Mutating a minibinder against an iron ABC transporter ATP-binding protein

The target is an iron ABC transporter ATP-binding protein from Labedella.

Target sequence: MRLRSPRVEVRITAAAAMLAGGALLLSACTPEPGPTPSGGASPSPSSSGPGAESPDPTATLPEQPDLGEAAPECTDVLSADDVYAYNPNYSAVAAPTPAAGSALAEAADLGGRLCRWSNDTNSAPVDIAVTIPGSENLDRVEEDASSSTPAPGLGGDAAFFDVVDGAGVAQVFAGDHWIVVSSPFFGEATDAGEIVAPILANLDL

Starting minibinder sequence: NELAEVQAQFDEIKQEVKDIRNEIVELEKAALFASDEQADEYEAQAKQLTQRMHELDLRLLELAEQKRRQ

Computed backbone of the complex, before any changes:
Amino acid sequence: MRLRSPRVEVRITAAAAMLAGGALLLSACTPEPGPTPSGGASPSPSSSGPGAESPDPTATLPEQPDLGEAAPECTDVLSADDVYAYNPNYSAVAAPTPAAGSALAEAADLGGRLCRWSNDTNSAPVDIAVTIPGSENLDRVEEDASSSTPAPGLGGDAAFFDVVDGAGVAQVFAGDHWIVVSSPFFGEATDAGEIVAPILANLDL
Amino acid sequence: NELAEVQAQFDEIKQEVKDIRNEIVELEKAALFASDEQADEYEAQAKQLTQRMHELDLRLLELAEQKRRQ
């Protein structure tokens, strides 16, 4: 005979609590942005110069246009089973709006995939960004990260850890990937390892 | 020292959360084949373990904050 209200009900209950919170704010927070569909179909008249392909001023920069690649989807970065193995008391929620100046914000600016898992008891998040930003941007963000404490135990080709605004922030560089993980549960670098390790494995890094 | 003691408590509690997770999984498996009365008892046990795990999550967050201040 099957259970009538076992673990499945617990997951449903947690989701309902979060949906109730979201429903209260939905109509207040998301006016359709006025991307007025005037479509911008009237580009300013481009210089109608005769097809002399004047190189764009930016064309003198890129003799190597490594602009990176699309980042993987959140479920390819961490599965529900991966998060359950870390701590079963987490739920996937909407991607974070990262704080200005943070590593997560820079990852978002470079086209990274931002993911958030929220602790069902206290809402403390595990935030993740995976970015494949291209070689020039990768070198820049790695140099910036190198001012933080080296954390080679996290894996990858290089890794760093810092405490920012009450959260531990790990940055892991592996191949062409920049991985940022952040949580108030990370008191020191090794605490991020249970999140970083499956990310590296899932991405074959 | 004090940081080492906090770290030891953090690690111990992390292990307890993992042990509780595994026990909940075993209770769920057992409940699939139990009578309705036994399944209700397994559900009650899992609920108490889940509540303990939530208490431990609150403690882990407190300890993580202490580690970050060190």

All structures and binding outcomes here come from computational prediction, not from measurement.

The first variant has histidine in place of Arg21, glutamate in place of Met53 and asparagine in place of Asp57. In the starting binder, Arg21 hydrogen-bonds to the backbone of target Tyr84 and Ala85, Met53 rests on target Pro88, and Asp57 hydrogen-bonds to target Asn87, Asn89 and Asn119. The prediction flags this combination as much tighter than the start, and all three mutations carry forward.

His21 gives up the backbone bonds but lies against target Tyr84 and Pro88. Glu53 hydrogen-bonds to target Asn89, while Asn57 keeps its predecessor's partners and also touches target Thr121. The target's asparagine cluster may favor these polar partners, though no single mutation can take the credit.

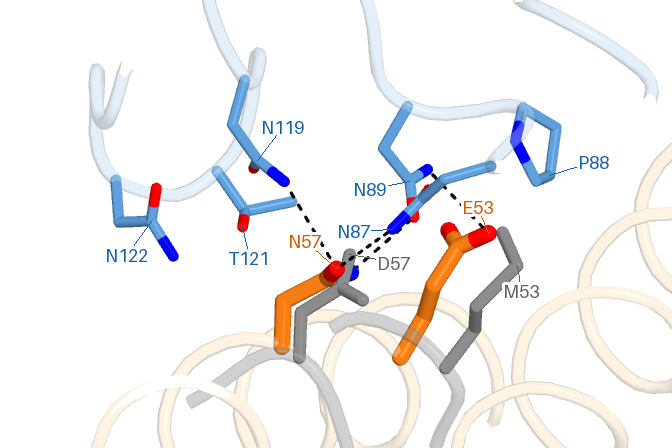
Asparagine in place of Asp57 and glutamate in place of Met53 near target Asn87, Asn89 and Asn119, with old side chains gray, new ones orange and target residues blue. Each close-up shows one of several predicted models, with close polar atoms joined by dashes; only those that persist from model to model count as bonds in the text.

Next come aspartate in place of Glu28 and tyrosine in place of Glu43. The binder's Glu28 only grazes target Arg11, while its Glu43 forms a salt bridge with target Arg7. This variant looks like a far worse binder than the best design so far, and the model cannot place it reliably. Shortening one acidic side chain and removing another may suit these arginines poorly, but the cause is unresolved.

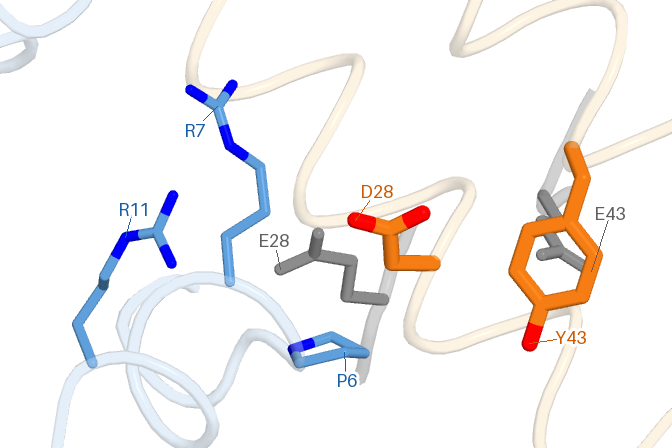
Tyrosine in place of Glu43 and aspartate in place of Glu28, with target Pro6, Arg7 and Arg11.

Another variant has methionine in place of Lys14, valine in place of Leu60 and glutamate in place of Lys67. The binder's Lys14 pairs with target Glu194, Leu60 leans on target Phe185, and Lys67 pairs with target Asp191. Here is the verdict: predicted binding is much weaker, with no dependable arrangement of the two proteins. Plausibly, it is costly to remove both salt bridges, put a negative charge beside an acidic patch and shrink a hydrophobic contact all at once.

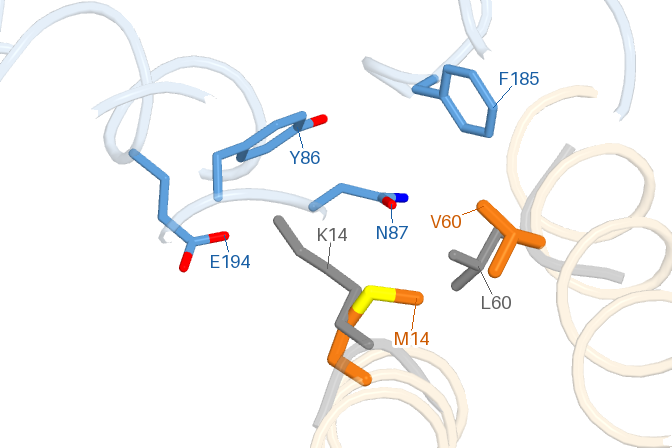
Methionine in place of Lys14 and valine in place of Leu60, overlaid on the earlier pose near target Phe185 and Glu194.

The mutation now under evaluation is phenylalanine in place of Lys18, a binder residue that hydrogen-bonds to the backbone of target Ala85 and forms a salt bridge with target Glu194. The result is a tighter predicted binder than the best design so far, so Phe18 stays.

The ring lies along the target from Tyr84 through Pro88. Burying this broad surface probably repays the lost polar contacts. An exposed salt bridge often contributes little because water competes for both charges, and the binder's Lys14 remains available to target Glu194.

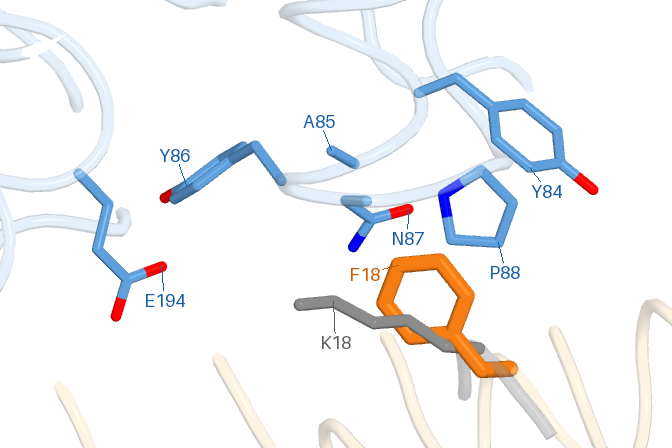
Phenylalanine in place of Lys18, with target Tyr84 through Pro88 and Glu194.

Isoleucine in place of Leu3 comes with valine in place of Arg68. The binder's Leu3 just brushes target Glu188, whereas Arg68 lies against target Val163 and hydrogen-bonds to the backbone of target Gly166, Pro184 and Phe186. The pair is flagged as probably far looser than the best design so far, and its position on the target is uncertain. Losing the arginine is the likelier cause, since valine has neither its reach nor its side-chain hydrogen-bond donors.

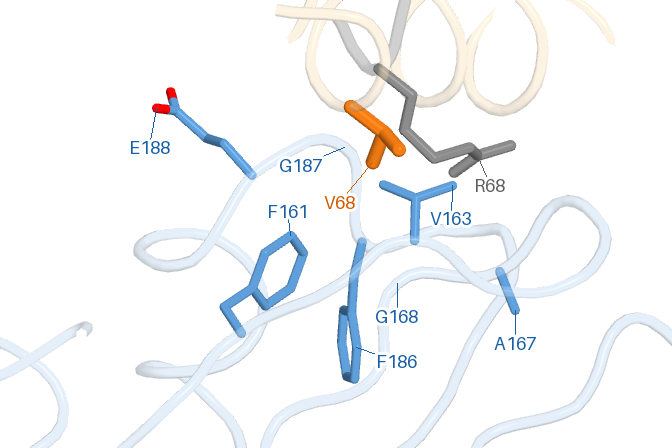
Valine in place of Arg68, overlaid on the earlier pose near target Val163, Phe186 and Gly187.

The following variant has tyrosine in place of Phe10 and asparagine in place of Val17. The binder's Phe10 lightly touches target Phe185 and Asp191, and Val17 sits against target Pro88. In the model it looks neither better nor worse than the best design so far, and it is not adopted. Tyr10 remains peripheral, while Asn17 hydrogen-bonds to target Asn87 and Asn89. The new bonds may merely offset the lost nonpolar contact and the cost of stripping water from an amide.

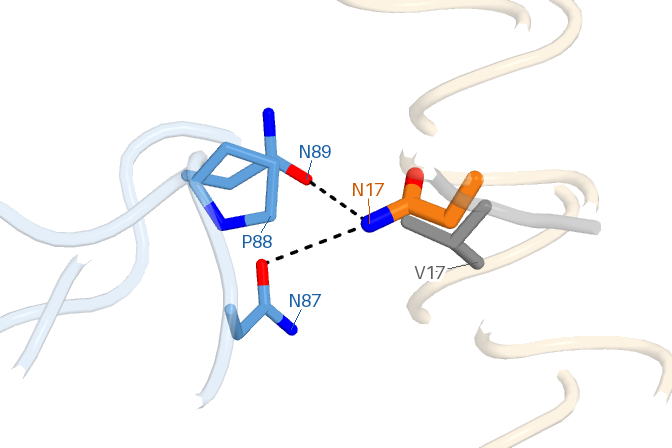
Asparagine in place of Val17, with target Asn87, Pro88 and Asn89.

Now serine goes in place of both Glu53 and Arg68, the binder residues that hydrogen-bond to target Asn89 and to the target backbone around Pro184, respectively. The upshot is much weaker predicted binding.

The binder shifts, and Ser53 hardly reaches target Asn89. Ser68 still touches target Val163 and Gly187 but makes none of the backbone bonds, and the binder's Asn57 loses its bond to target Asn89. Serine is polar, but it seems too short to do the work of these long side chains.

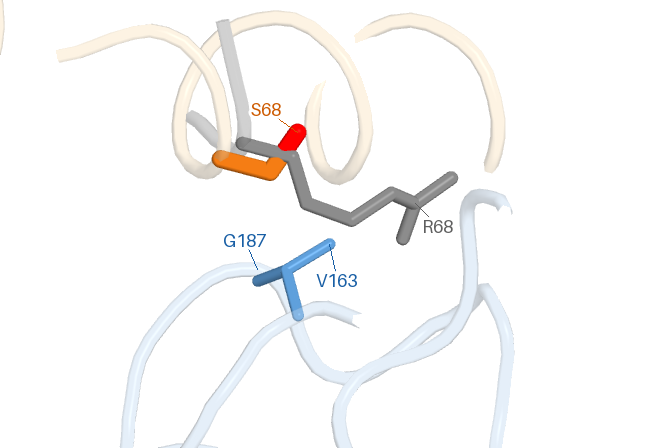
Serine in place of Arg68, with the old binder overlaid on the new pose near target Val163 and Gly187.

Under evaluation next are methionine in place of Phe10 and proline in place of Leu61. The binder's Phe10 makes only light contact, while Leu61 nestles against target Ala124, Pro184 and Phe185. The result is expected to bind far more loosely than the best design so far, and no trustworthy complex emerges. Proline is the main suspect, because it removes leucine's hydrophobic bulk and tends to disrupt a helix, here the binder's second.

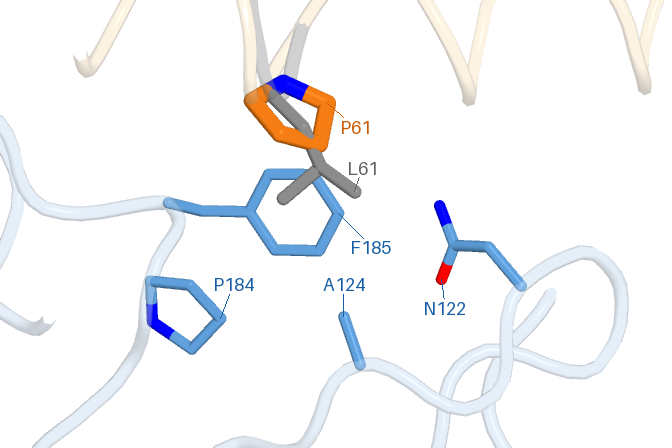
Proline in place of Leu61, with target Ala124, Pro184 and Phe185.

Arginine in place of Glu43 is paired with leucine in place of Glu53. These binder glutamates engage target Arg7 and Asn89, respectively. The model flags the variant as much looser than the best design so far.

Arg43 finds no lasting partner. Leu53 touches target Asn89 but cannot hydrogen-bond to it, and the binder's Asn57 again loses its bond to that residue, as it did in the variant with Ser53. Glu53 may therefore help organize this polar network, although repulsion between binder Arg43 and target Arg7 could also contribute.

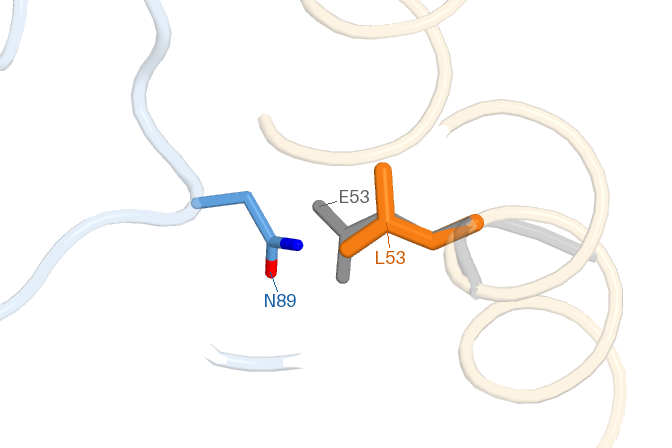
Leucine in place of Glu53, with the old binder overlaid on the new pose near target Asn89.

Consider arginine in place of Lys47 together with glycine in place of Ala64. The binder's Lys47 has no consistent contact, and Ala64 sits against target Phe185. This variant looks like a far worse binder in the prediction, which leaves its placement unsettled. Glycine removes the methyl group facing the target's ring and makes a helix less stable, so it is the more plausible cause.

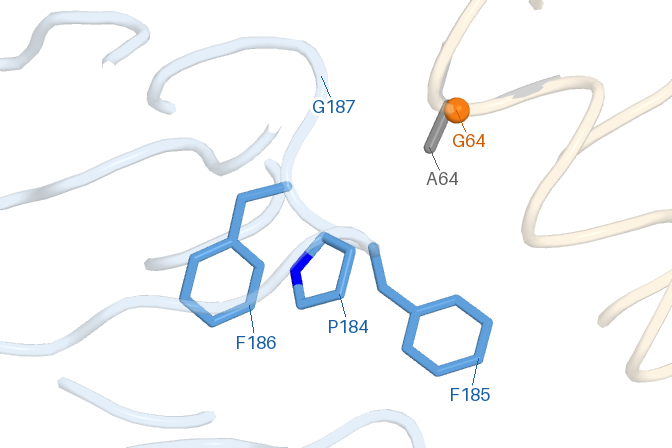
Glycine in place of Ala64, with target Pro184 through Gly187.

The next variant has leucine in place of His54 and threonine in place of Asn57. Both original binder residues touch target Thr121, and Asn57 also hydrogen-bonds to target Asn87, Asn89 and Asn119. The model's answer is that it binds much worse, with no reliable docking position. Threonine's short, branched side chain probably cannot reproduce the amide's network, though Leu54 may share the blame.

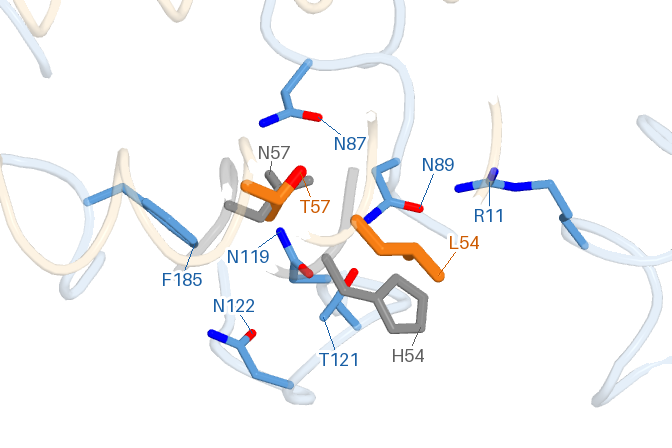
Threonine in place of Asn57 and leucine in place of His54, with target Asn87, Asn89, Asn119 and Thr121.

Leucine in place of Glu43, the binder's salt-bridge partner for target Arg7, is evaluated alone. The variant is predicted to bind about as tightly as the best design so far and is not kept. Leu43 makes no persistent contact, so the salt bridge appears dispensable. Its loss alone is thus unlikely to explain the earlier declines with tyrosine or arginine here, which more likely reflect the accompanying mutations or those particular side chains.

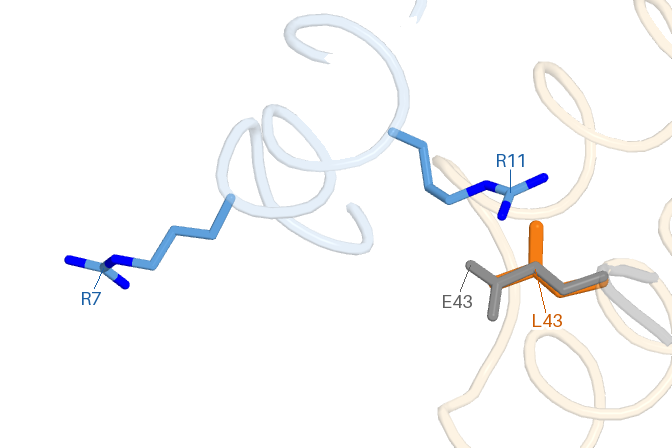
Leucine in place of Glu43, with target Arg7 and Arg11.

Lysine in place of Thr50 changes a binder position with no regular target contact. It is flagged as probably indistinguishable from the best design so far, and Thr50 stays. Lys50 finds no partner either. The binder shifts, and its His54 and Asn57 gain hydrogen bonds to target Thr121, yet these bring no clear predicted benefit.

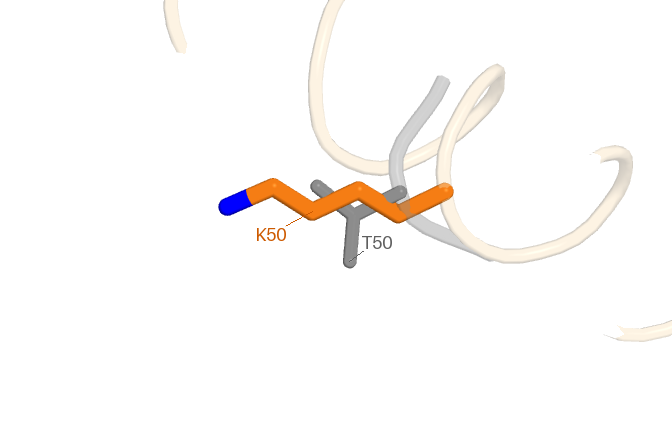
Lysine in place of Thr50, with no target residue close enough to show.

Serine in place of Ala34 alters the loop between the binder's helices, where the alanine has no stable contact with the target. The variant looks like neither a stronger nor a weaker binder in the model and is set aside. Ser34 also stays clear of the target, which probably explains the tolerance, although the binder's His54 gains a bond to the backbone of target Thr121.

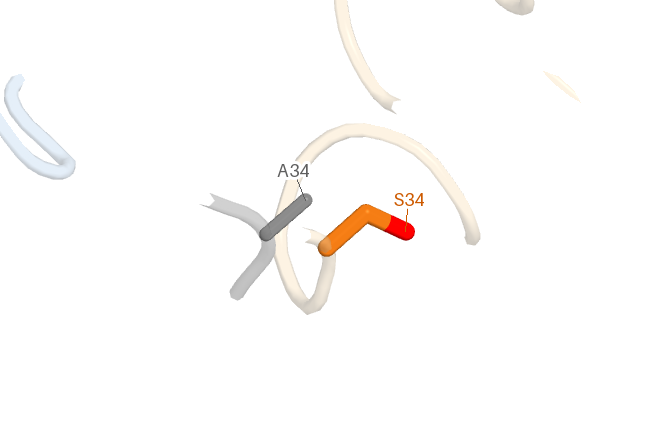
Serine in place of Ala34, with no target residue close enough to show.

A further variant has valine in place of Leu3, isoleucine in place of Leu58 and arginine in place of Ala64. The binder's Leu3 and Leu58 skim target Glu188 and Asn122, respectively, while Ala64 meets target Phe185. Here the forecast is much weaker binding, without a well-defined complex. Arginine may be too bulky for the alanine's space. Together with the glycine variant, this suggests that position 64 needs a small, helix-friendly side chain, though neither mutation is tested alone.

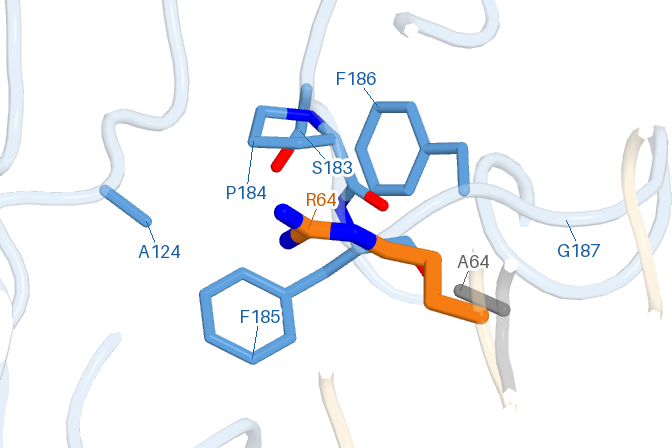
Arginine in place of Ala64, overlaid on the earlier pose near target Pro184, Phe185 and Gly187.

Now under evaluation are arginine in place of Gln7 and lysine in place of His54. The binder's Gln7 is at the fringe of target Glu188 and Asp191, and His54 rests on target Thr121. The result is a tighter predicted binder than the best design so far, and both mutations are kept.

The binder's new Arg7 forms a salt bridge with target Glu188, as does its Lys67, while Lys54 preserves the contact with target Thr121. Added positive charge beside the acidic patch is a reasonable explanation, but the two mutations are not separated.

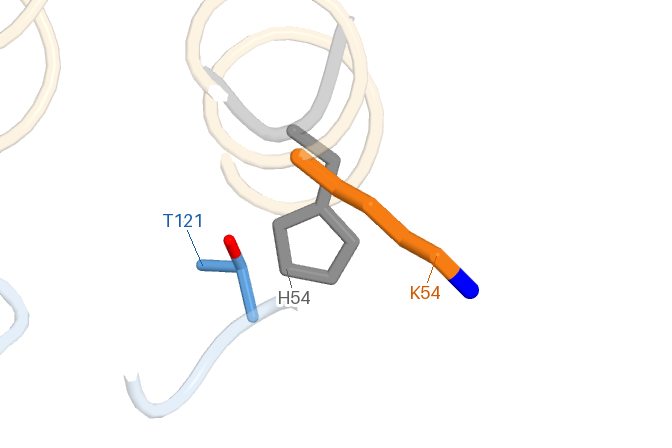
Lysine in place of His54, with target Thr121.

That variant is the best overall. It carries Arg7, Phe18, His21, Glu53, Lys54 and Asn57, has a confidently modelled interface, and is predicted to bind far better than the starting design.

Final minibinder sequence: NELAEVRAQFDEIKQEVFDIHNEIVELEKAALFASDEQADEYEAQAKQLTQREKELNLRLLELAEQKRRQ

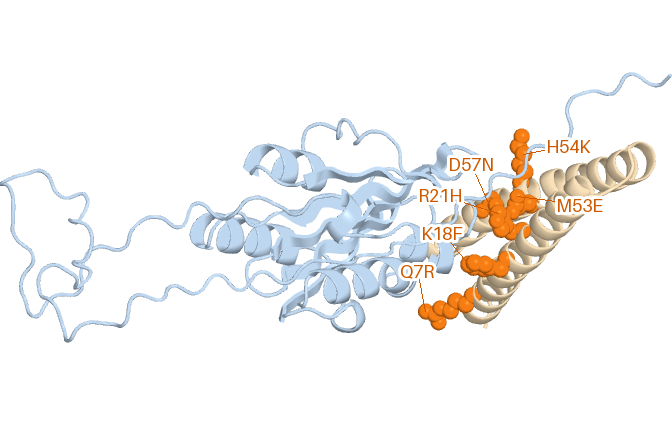
The final complex, with the target pale blue, the binder pale orange and the side chains that differ from the start as orange spheres.

On the binder's first helix, the predictions favor an aromatic ring at position 18 to cover target Tyr84 through Pro88, flanked by Val17 and His21. Phe18 is the only gain traced to a single mutation. On the second helix, they favor polar side chains that reach the target's asparagines: Glu53 for Asn89, and Asn57 for Asn87, Asn89 and Asn119. Target Phe185 appears best served by the binder's hydrophobic Leu60 and Leu61 and small Ala64.

The predictions also favor positive charge at binder positions 7, 14 and 67, facing target Glu188, Asp191 and Glu194, and a long arginine at 68 to bond with the target backbone at Gly166, Pro184 and Phe186. Binder positions 34, 43 and 50 each tolerate a substitution without benefit. Although the evidence comes from combined mutations, the predictions argue against shortening the side chains at 53 or 68, putting threonine at 57, reversing the charge at 67, crowding position 64, or placing proline or glycine where the second helix meets the target.